Q: The target is an EthD domain-containing protein from Sphingobium sp. SA916: MYVSLAFLKRNPNLTQQEFMDYWINVHAPMCRRILQPFGCRRYTATFPVASSAQATEGLGLDAVVQLAFDTKEQMEEALASPDFGVEERRKSSAHVFDLTAMRDMVGREHDALL

The starting binder is an antibody Fv, numbered sequentially along each chain: VH: DVQLQESGPGLVKPSQSLSLTCSVTGYSSSKGGGWNWIRQFPGNKLEWMGYILKSGNIHYNPSLKNRVSITRDTSKNQFFLKLNSVTAEDTARYYCTRGHRILDYWGQGTLVTVSA VL: DIVMTQSQKFMSTSVGDRVSITCKASQNVFSFFAWYQQKPGQSPKLLIYSASNRQTGVPDRFTGSGSGTDFTLTINNMKSEDLADYFCQQGFFLPWTFGAGTKLELK

This is the structural model for those sequences.
């Protein structure tokens, strides 16, 4: 599969729990509908567990968000969509994330199969 | 300056398949667009039937109960509608359109009548 | 499926009037919303996209407003050429759905 990874820090005005709740209940439900027309197969967030992710100096992240697609063309079409620039999504992103700390990567996922 | 033109048989017998072609001419943005089929019933009700995106990704209206297929021939700048097992309820004016979520270019439409 | 309700099937109006056509979505569609004009014997024509943006070539007497579930198309200084059917459409939830239309008629 082809994947897009976003490496995210929460908006400093939010606690970790407020960040997770907003992403799960407000941000993701909207973005899922933006992604659905493009054949997105997975839309997931990975949040730190047990100890704070901020305890790891080089990886002080609050989430990694993954989008997965069957083809590179589907991924590129989705990521290029102006739908992500709509005002409601931009406001939601500014509310939930530290936009100055966002990084991303696109790649190919290899499943080693358990 | 995008122009779309529908073509195909105007009369189809019940239980047969309806097949239409959309020919696209003129300047077209290749980014983020899709190619849709819309139908308008007697009484003016509009129904989105489905689309094919530039990537080849397809969605159909579930109301068509898997009777519909949309394909394309990019070398001829054409895309196609096939609707299987038609009944008189499929009598409508069929439009091909361009757009993603919002339909900015429409063909003239072609009337298809399903009658014995 | 998202139901788009245009409660006014017909509206009587006069040239020069200000006319407002309403549409209600059964769920929040944000601003993924459009208005179309269809004159007799013609295909629908996009007027307004993203709830409030005029398509190229649409006169500025047409304005769109609203977001979420409640949307309005306003025609200022209505002209005889504006007599048509008007359809709303949401583009947020698949499948894309249309309102039943509102026909503008002369008084």
């Amino acid at each position: 599969m082809y994947v897009s990874l976003a490496f995210l820090k929460r908006n400093p005005n939010l606690t970790q729990q407020e960040f997770m709740d907003y992403w799960i209940n407000v941000h993701a439900p909207m973005c899922r509908r933006i992604l659905q027309p493009f054949g997105c197969r997975r839309y997931t967030a990975t949040f730190p567990v047990a100890s704070s992710a901020q305890a790891t100096e080089g990886l002080g992240l609050d989430a990694v968000v993954q989008l997965a697609f069957d083809t590179k063309e589907q991924m590129e079409e989705a990521l290029a969509s102006p739908d992500f620039g709509v005002e409601e999504r931009r406001k939601s992103s500014a509310h939930v994330f530290d936009l100055t700390a966002m990084r991303d990567m696109v790649g190919r996922e290899h499943d080693a199969l358990l | 300056d995008v122009q779309l033109q529908e073509s195909g048989p105007g009369l189809v017998k019940p239980s047969q398949s309806l097949s239409l072609t959309c020919s696209v001419t003129g300047y077209s943005s290749s980014k983020g667009g899709g190619w849709n089929w819309i139908r308008q019933f007697p009484g003016n009700k509009l129904e989105w039937m489905g689309y094919i995106l530039k990537s080849g990704n397809i969605h159909y209206n579930p109301s068509l109960k898997n009777r519909v297929s949309i394909t394309r021939d990019t070398s001829k700048n054409q895309f196609f509608l096939k609707l299987n097992s038609v009944t008189a309820e499929d009598t409508a004016r069929y439009y091909c359109t361009r757009g993603h979520r919002i339909l900015d270019y429409w063909g003239q439409g072609t009337l298809v009548t399903v009658s014995a | 499926d998202i139901v788009m309700t245009q409660s006014q099937k017909f509206m009587s109006t006069s040239v020069g009037d200000r006319v407002s056509i309403t549409c209600k979505a059964s769920q929040n569609v944000f601003s993924f919303f459009a208005w179309y004009q269809q004159k007799p014997g013609q295909s629908p024509k996009l007027l307004i996209y993203s709830a409030s943006n005029r398509q190229t070539g649409v006169p500025d007497r047409f304005t769109g407003s609203g977001s979420g579930t409640d949307f309005t198309l306003t025609i200022n200084n209505m002209k005889s050429e504006d007599l048509a059917d008007y359809f709303c459409q949401q583009g947020f939830f698949l499948p894309w759905t249309f309102g039943a239309g509102t026909k503008l008629e002369l008084k």

Where is the site?

A: It spans the target's helical residues M30, R33, I34, Q36, E73, Q74, E77, A80, P82, D83 and E88, and loop residues P37, F38, G39, S81 and V86. Binder residues are labelled heavy or light; the rest are the target's. All structures and binding outcomes here are computed, not measured.

Q: In the first round, is binding gained or reduced with light F30->I?

A: Gained, by prediction. Both side chains at this CDR-L1 position rest against M30 and E88. The smaller, branched isoleucine may fit better, though the contacts don't show why. This becomes the working design.

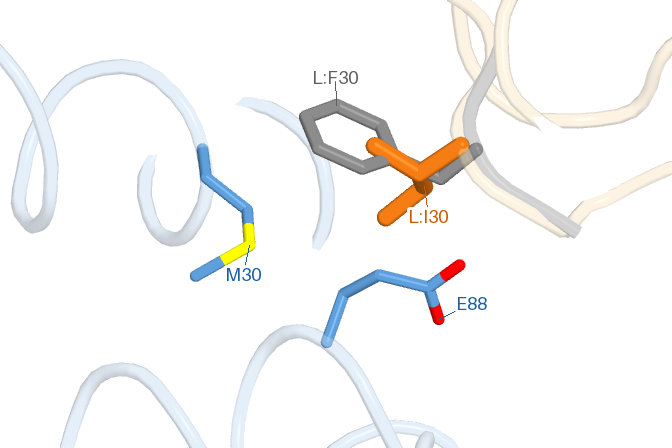
Light F30->I beside M30 and E88, with the old side chain gray, the new one orange and target residues blue. Throughout, dashed lines are the polar contacts of just the one model drawn; some don't hold up in repeat predictions, and the text doesn't count them.

Q: Does light L94->V make the working design a weaker binder?

A: Yes, it is predicted weaker, so leucine stays. In CDR-L3, leucine touches P37, whereas the shorter valine meets Q36. Heavy R101 also loses its hydrogen bond to the R33 backbone, suggesting the disturbance spreads.

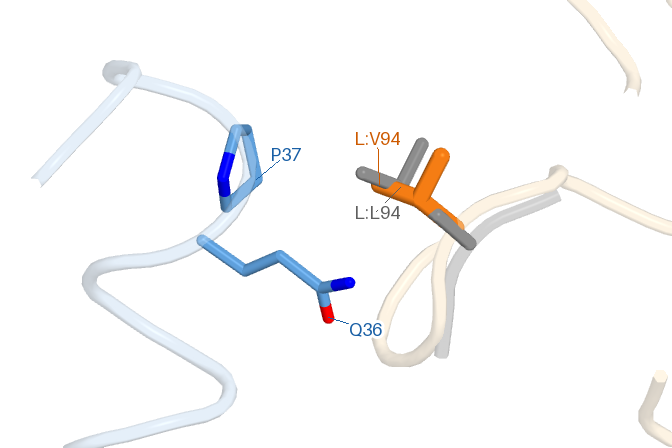
Light L94->V with target Q36 and P37.

Q: Suppose heavy N57->T were present. Would this be a poorer binder?

A: No, a better one, as modelled. In CDR-H2, asparagine hydrogen-bonds to the P37 backbone; threonine instead bonds to Q74 and lies against F38. Its hydroxyl and methyl probably suit this half-polar, half-aromatic spot. It joins the working design.

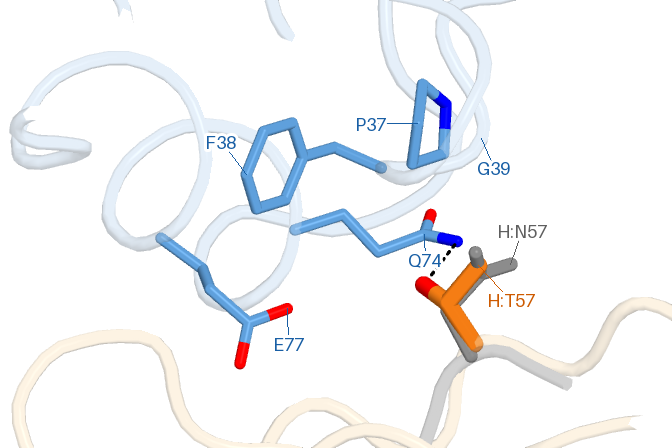
Heavy N57->T among target P37, F38, G39, Q74 and E77.

Q: Does heavy L53->I + heavy S55->E + light F92->W + light F93->Y render the binder less effective?

A: Yes, far less in the prediction, so all are discarded. Beforehand, heavy L53 touches F38 and E77, heavy S55 hydrogen-bonds to E77, and both light phenylalanines meet R33. The variant cannot be placed reliably. Glutamate near E73 and E77 could be repelled, but no mutation is isolated.

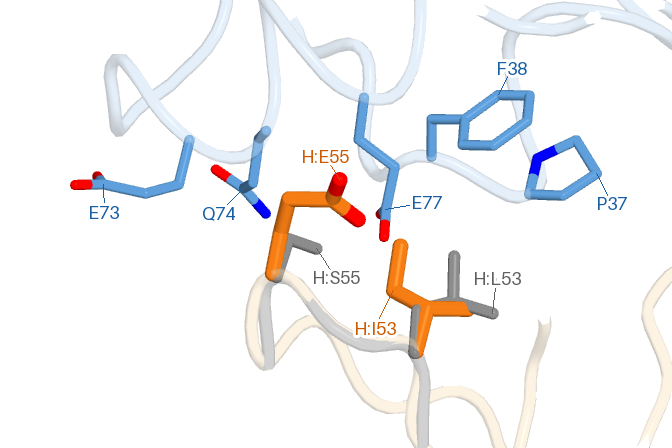
Heavy S55->E + heavy L53->I overlaid on the earlier pose, near target F38, E73 and E77.

Q: Would you keep or drop heavy R101->Q + light S31->T + light F92->V + light L94->R?

A: Drop it; predicted binding suffers badly, and the new contacts are uncertain. In CDR-H3, heavy R101 forms a salt bridge with D83 and hydrogen-bonds to the R33 and I34 backbones. Neutral glutamine cannot supply that charge. The light mutations may also upset contacts with E88, M30, R33, Q36 and P37.

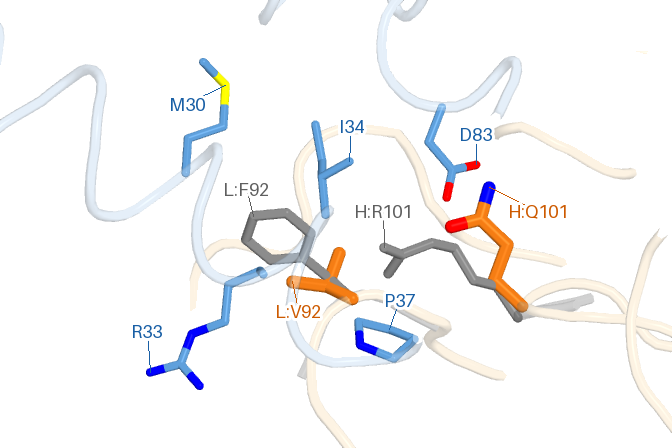
Heavy R101->Q + light F92->V overlaid on the earlier pose, near target M30, R33, I34 and D83.

Q: Is binding gained or reduced with heavy S55->L?

A: Sharply reduced, as computed, so serine stays. This CDR-H2 serine nestles against E73, Q74 and E77, hydrogen-bonding to E77 through both backbone and side chain. Leucine merely leans on E77, and seems too bulky and oily for this polar patch.

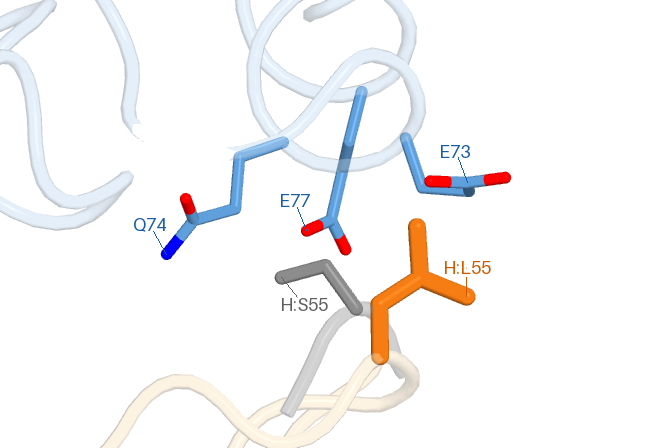
Heavy S55->L with target E73, Q74 and E77.

Q: Does heavy G32->F + heavy W35->E + heavy L53->Y + heavy H59->N make it a weaker binder?

A: No, a stronger one by prediction, and all four enter the working design. In CDR-H1, phenylalanine reaches E77, S81 and P82, where glycine has no lasting contact, and the heavy G33 backbone gains a hydrogen bond to E77. Tyrosine retains leucine's contacts with F38 and E77. Heavy position 35 has no stable target contact either way, while heavy N59 gives up histidine's bond to the Q36 backbone. Heavy S55 loses its backbone bond to E77, and light L94 leaves P37. Added aromatic surface may outweigh these losses, but the credit belongs to the set.

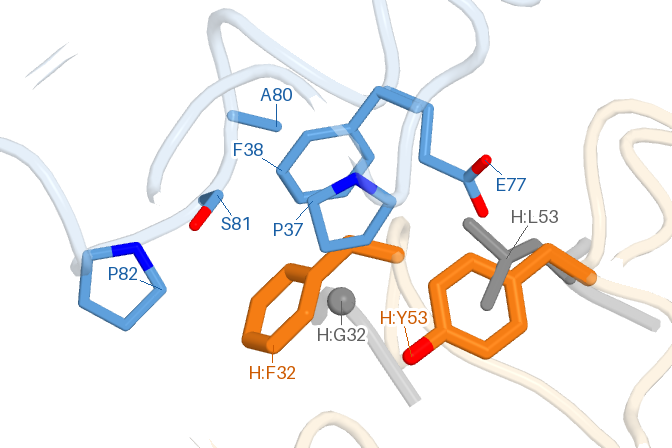
Heavy L53->Y + heavy G32->F near target F38, E77, S81 and P82.

Q: Suppose heavy F32->L + light S31->D + light F92->L + light L94->N were present. Would binding be poorer?

A: Yes, it is expected to be far poorer, so none is kept. Heavy L32 touches F38 and S81 but gives up E77 and P82. Light D31 loses serine's hydrogen bond to E88, perhaps through charge repulsion. Light L92 trades M30 for I34, and light N94 still meets Q36. The heavy G33 and K54 backbones also release E77.

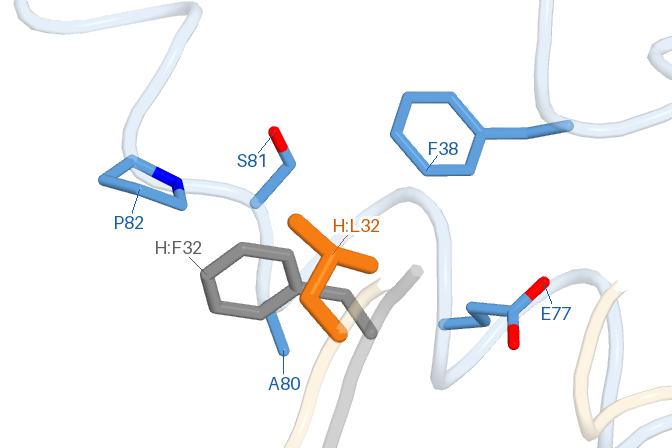
Heavy F32->L near target F38, E77, S81 and P82.

Q: Does heavy F32->G + light S31->D + light F93->Y + light L94->P render it less effective?

A: Yes, much less as modelled, so the working design stands. Glycine gives up the ring's contacts with E77, S81 and P82. The light S31 bond to E88 and the same two backbone bonds to E77 vanish again. Light Y93 adds Q36 to its R33 contact and light P94 retains Q36, apparently without compensating.

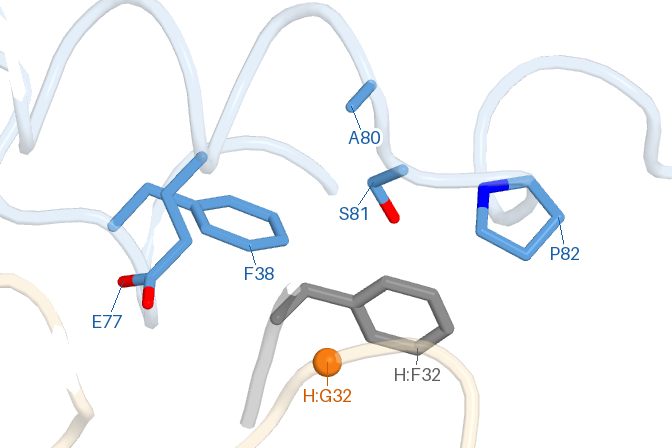
Heavy F32->G near target E77, A80, S81 and P82.

Q: Would you keep or drop heavy Y53->Q?

A: Drop it; computed binding falls steeply. Tyrosine presses against F38 and E77, which glutamine only grazes, and heavy F32, G33 and K54 lose contacts with E77. The ring probably helps seat both CDR-H1 and CDR-H2.

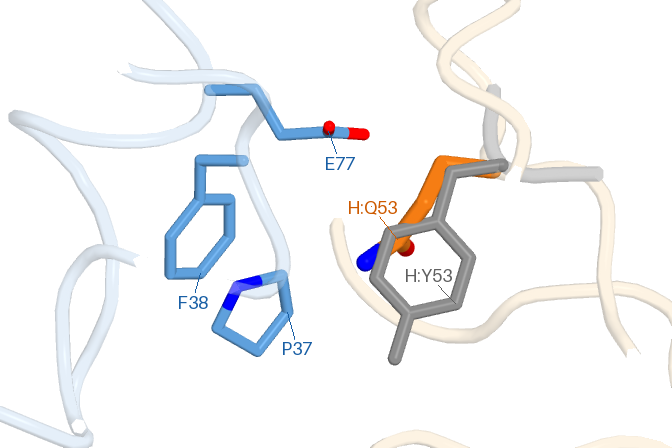
Heavy Y53->Q with target P37, F38 and E77.

Q: Is binding gained or reduced with heavy Y53->H + heavy T57->S + heavy N59->Y + light I30->Y?

A: Greatly reduced in the prediction, so the set is dropped. Two side chains touching F38 shrink, while tyrosines add bulk near Q36 and M30. With no trustworthy placement, the cause remains open.

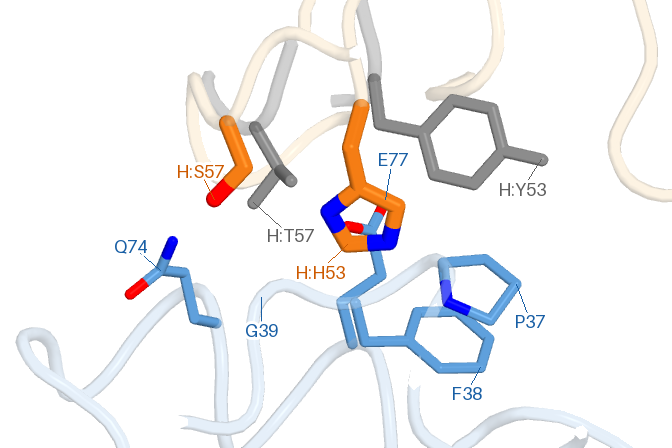
Heavy Y53->H + heavy T57->S overlaid on the earlier pose, near target F38, Q74 and E77.

Q: Does heavy S55->K make it a weaker binder?

A: Yes, predicted binding is weaker, and serine remains. Lysine still touches E73, Q74 and E77, but serine's hydrogen bond to E77 goes, as do those from heavy G33 and K54. Together with the leucine result, this suggests a small hydroxyl matters more here than complementary charge.

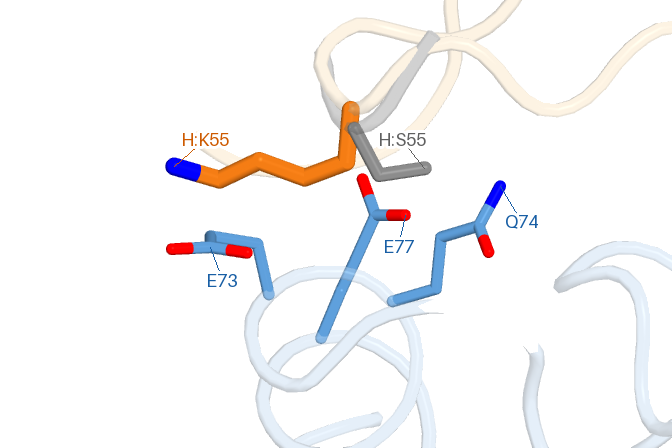
Heavy S55->K with target E73, Q74 and E77.

Q: Suppose light L94->H were present. Would this be a poorer binder?

A: Yes, a poorer one as modelled, so leucine stays. Histidine keeps the Q36 contact, but heavy Y51 loses its bond to the P37 backbone, heavy H100 leaves P37, and heavy G33 releases E77. Despite some new packing elsewhere, the cost seems indirect, as with valine.

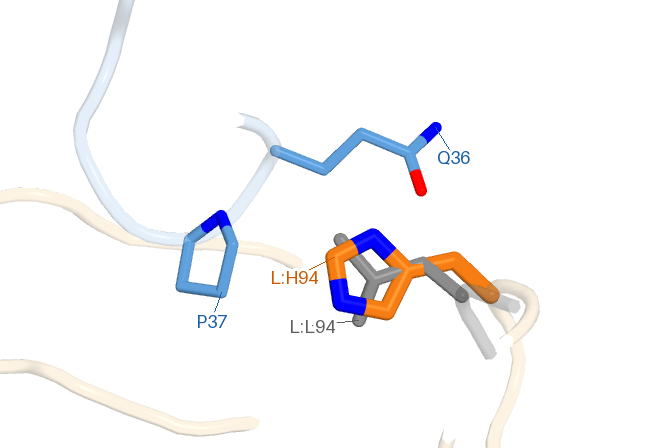
Light L94->H with target Q36 and P37.

Q: Does heavy T57->D render the binder less effective?

A: Yes, far less by prediction, so threonine stays, touching F38 and bonding to Q74. No dependable arrangement emerges for aspartate. It lacks the methyl group and brings negative charge toward an acidic helix, either of which could hurt.

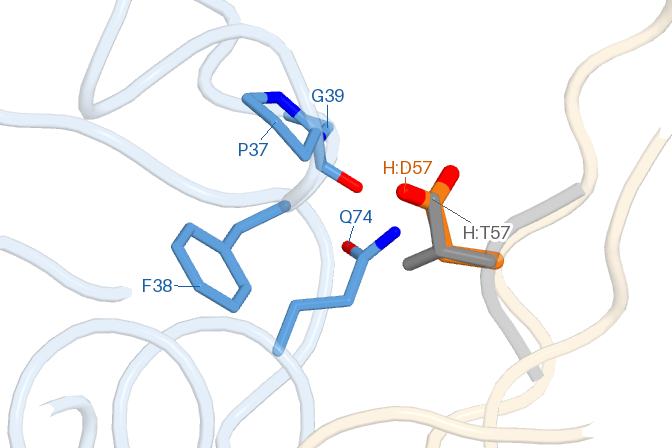
Heavy T57->D overlaid on the earlier pose, near target P37, F38, G39 and Q74.

Q: Would you keep or drop heavy Y53->T + heavy R101->F + light F93->M + light L94->I?

A: Drop it; expected binding suffers severely, and the binder's position is uncertain. The set removes the ring against F38 and the charge paired with D83, and alters side chains touching R33 and Q36. Any of these could contribute.

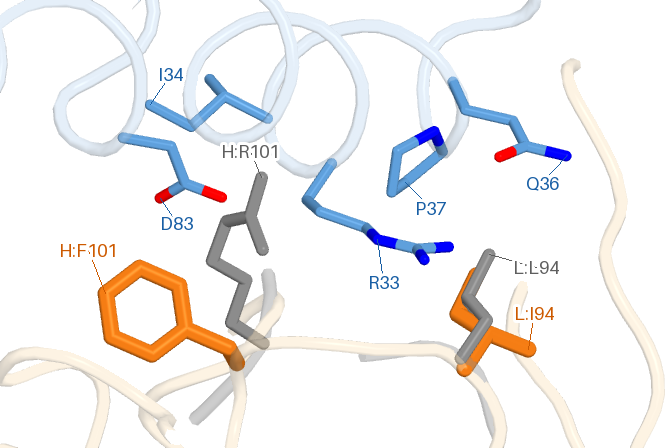
Heavy R101->F + light L94->I near target R33, I34, Q36, P37 and D83.

Q: Is binding gained or reduced with heavy Y53->D?

A: Heavily reduced, as computed, so tyrosine stays. The new contacts are unresolved, but a short acid plausibly covers F38 poorly and repels E77, both of which the ring touches.

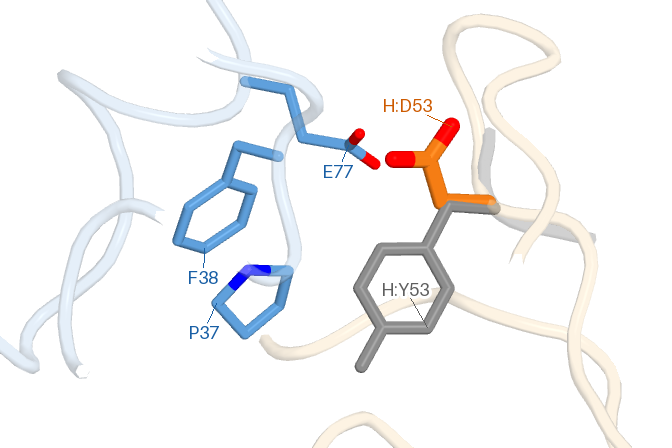
Heavy Y53->D overlaid on the earlier pose, near target P37, F38 and E77.

Q: Does heavy Y53->I + heavy N59->Q + light I30->P + light S31->L make it a weaker binder?

A: Yes, far weaker by prediction, and nothing carries forward. The ring against F38 and the hydroxyl bonded to E88 both go, and proline might distort CDR-L1. Without a reliable complex, these explanations are tentative.

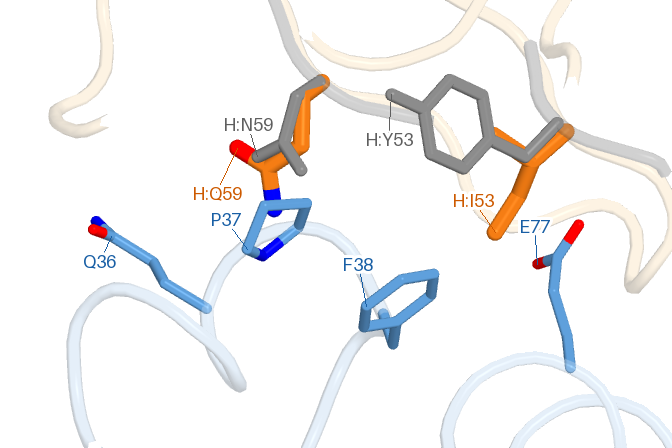
Heavy Y53->I + heavy N59->Q overlaid on the earlier pose, near target Q36, P37, F38 and E77.

Q: Suppose heavy K31->R were present. Would this be a poorer binder?

A: No, it is modelled as about equally good. This CDR-H1 lysine only brushes E77 and A80, and arginine makes no persistent contact, so little seems to depend on it. The working design keeps lysine.

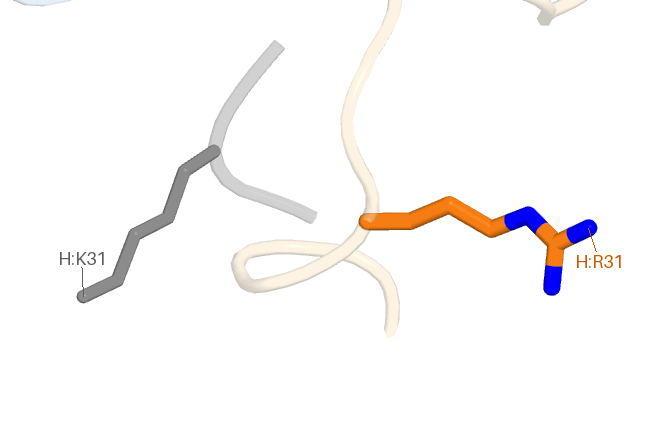
Heavy K31->R, with the old binder overlaid on the new pose and no target residue close enough to draw.

Q: Which design is best overall?

A: The one carrying heavy G32->F + heavy W35->E + heavy L53->Y + heavy N57->T + heavy H59->N + light F30->I. Its interface is confidently modelled, and it is predicted to bind far better than the start: VH: DVQLQESGPGLVKPSQSLSLTCSVTGYSSSKFGGENWIRQFPGNKLEWMGYIYKSGTINYNPSLKNRVSITRDTSKNQFFLKLNSVTAEDTARYYCTRGHRILDYWGQGTLVTVSA VL: DIVMTQSQKFMSTSVGDRVSITCKASQNVISFFAWYQQKPGQSPKLLIYSASNRQTGVPDRFTGSGSGTDFTLTINNMKSEDLADYFCQQGFFLPWTFGAGTKLELK

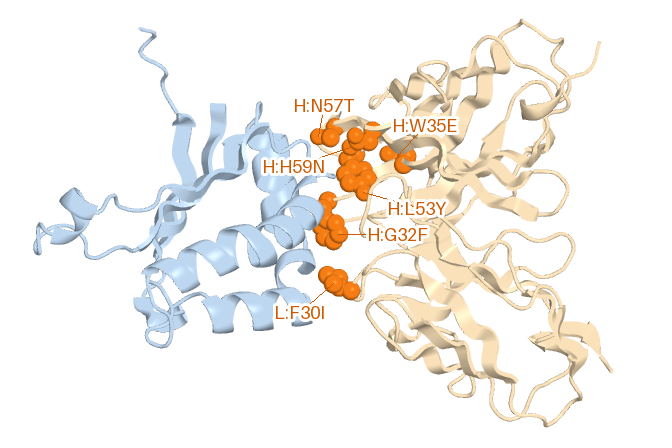
The final complex, with the target pale blue, the binder pale orange and side chains that differ from the start as orange spheres.

Q: What does this target want from a binder?

A: Around F38 and E77, the predictions favor tyrosine at heavy 53 and small hydroxyl side chains, serine at heavy 55 and threonine at heavy 57, with the heavy G33 and K54 backbones bonding to E77. They prefer isoleucine to phenylalanine at light 30, and leucine at light 94.

The favored design also has heavy F32 against S81 and P82, positive heavy R101 paired with D83, light S31 bonded to E88, and aromatic light F92 and F93 on R33, though these change only in groups. Heavy Y51, heavy H100 and light W96 surround P37, and light F32 meets D83 and V86, but these are never varied.

The predictions argue against aspartate at heavy 53 or 57, glutamine at heavy 53, valine or histidine at light 94, and larger side chains at heavy 55, even a positive one facing the acidic helix.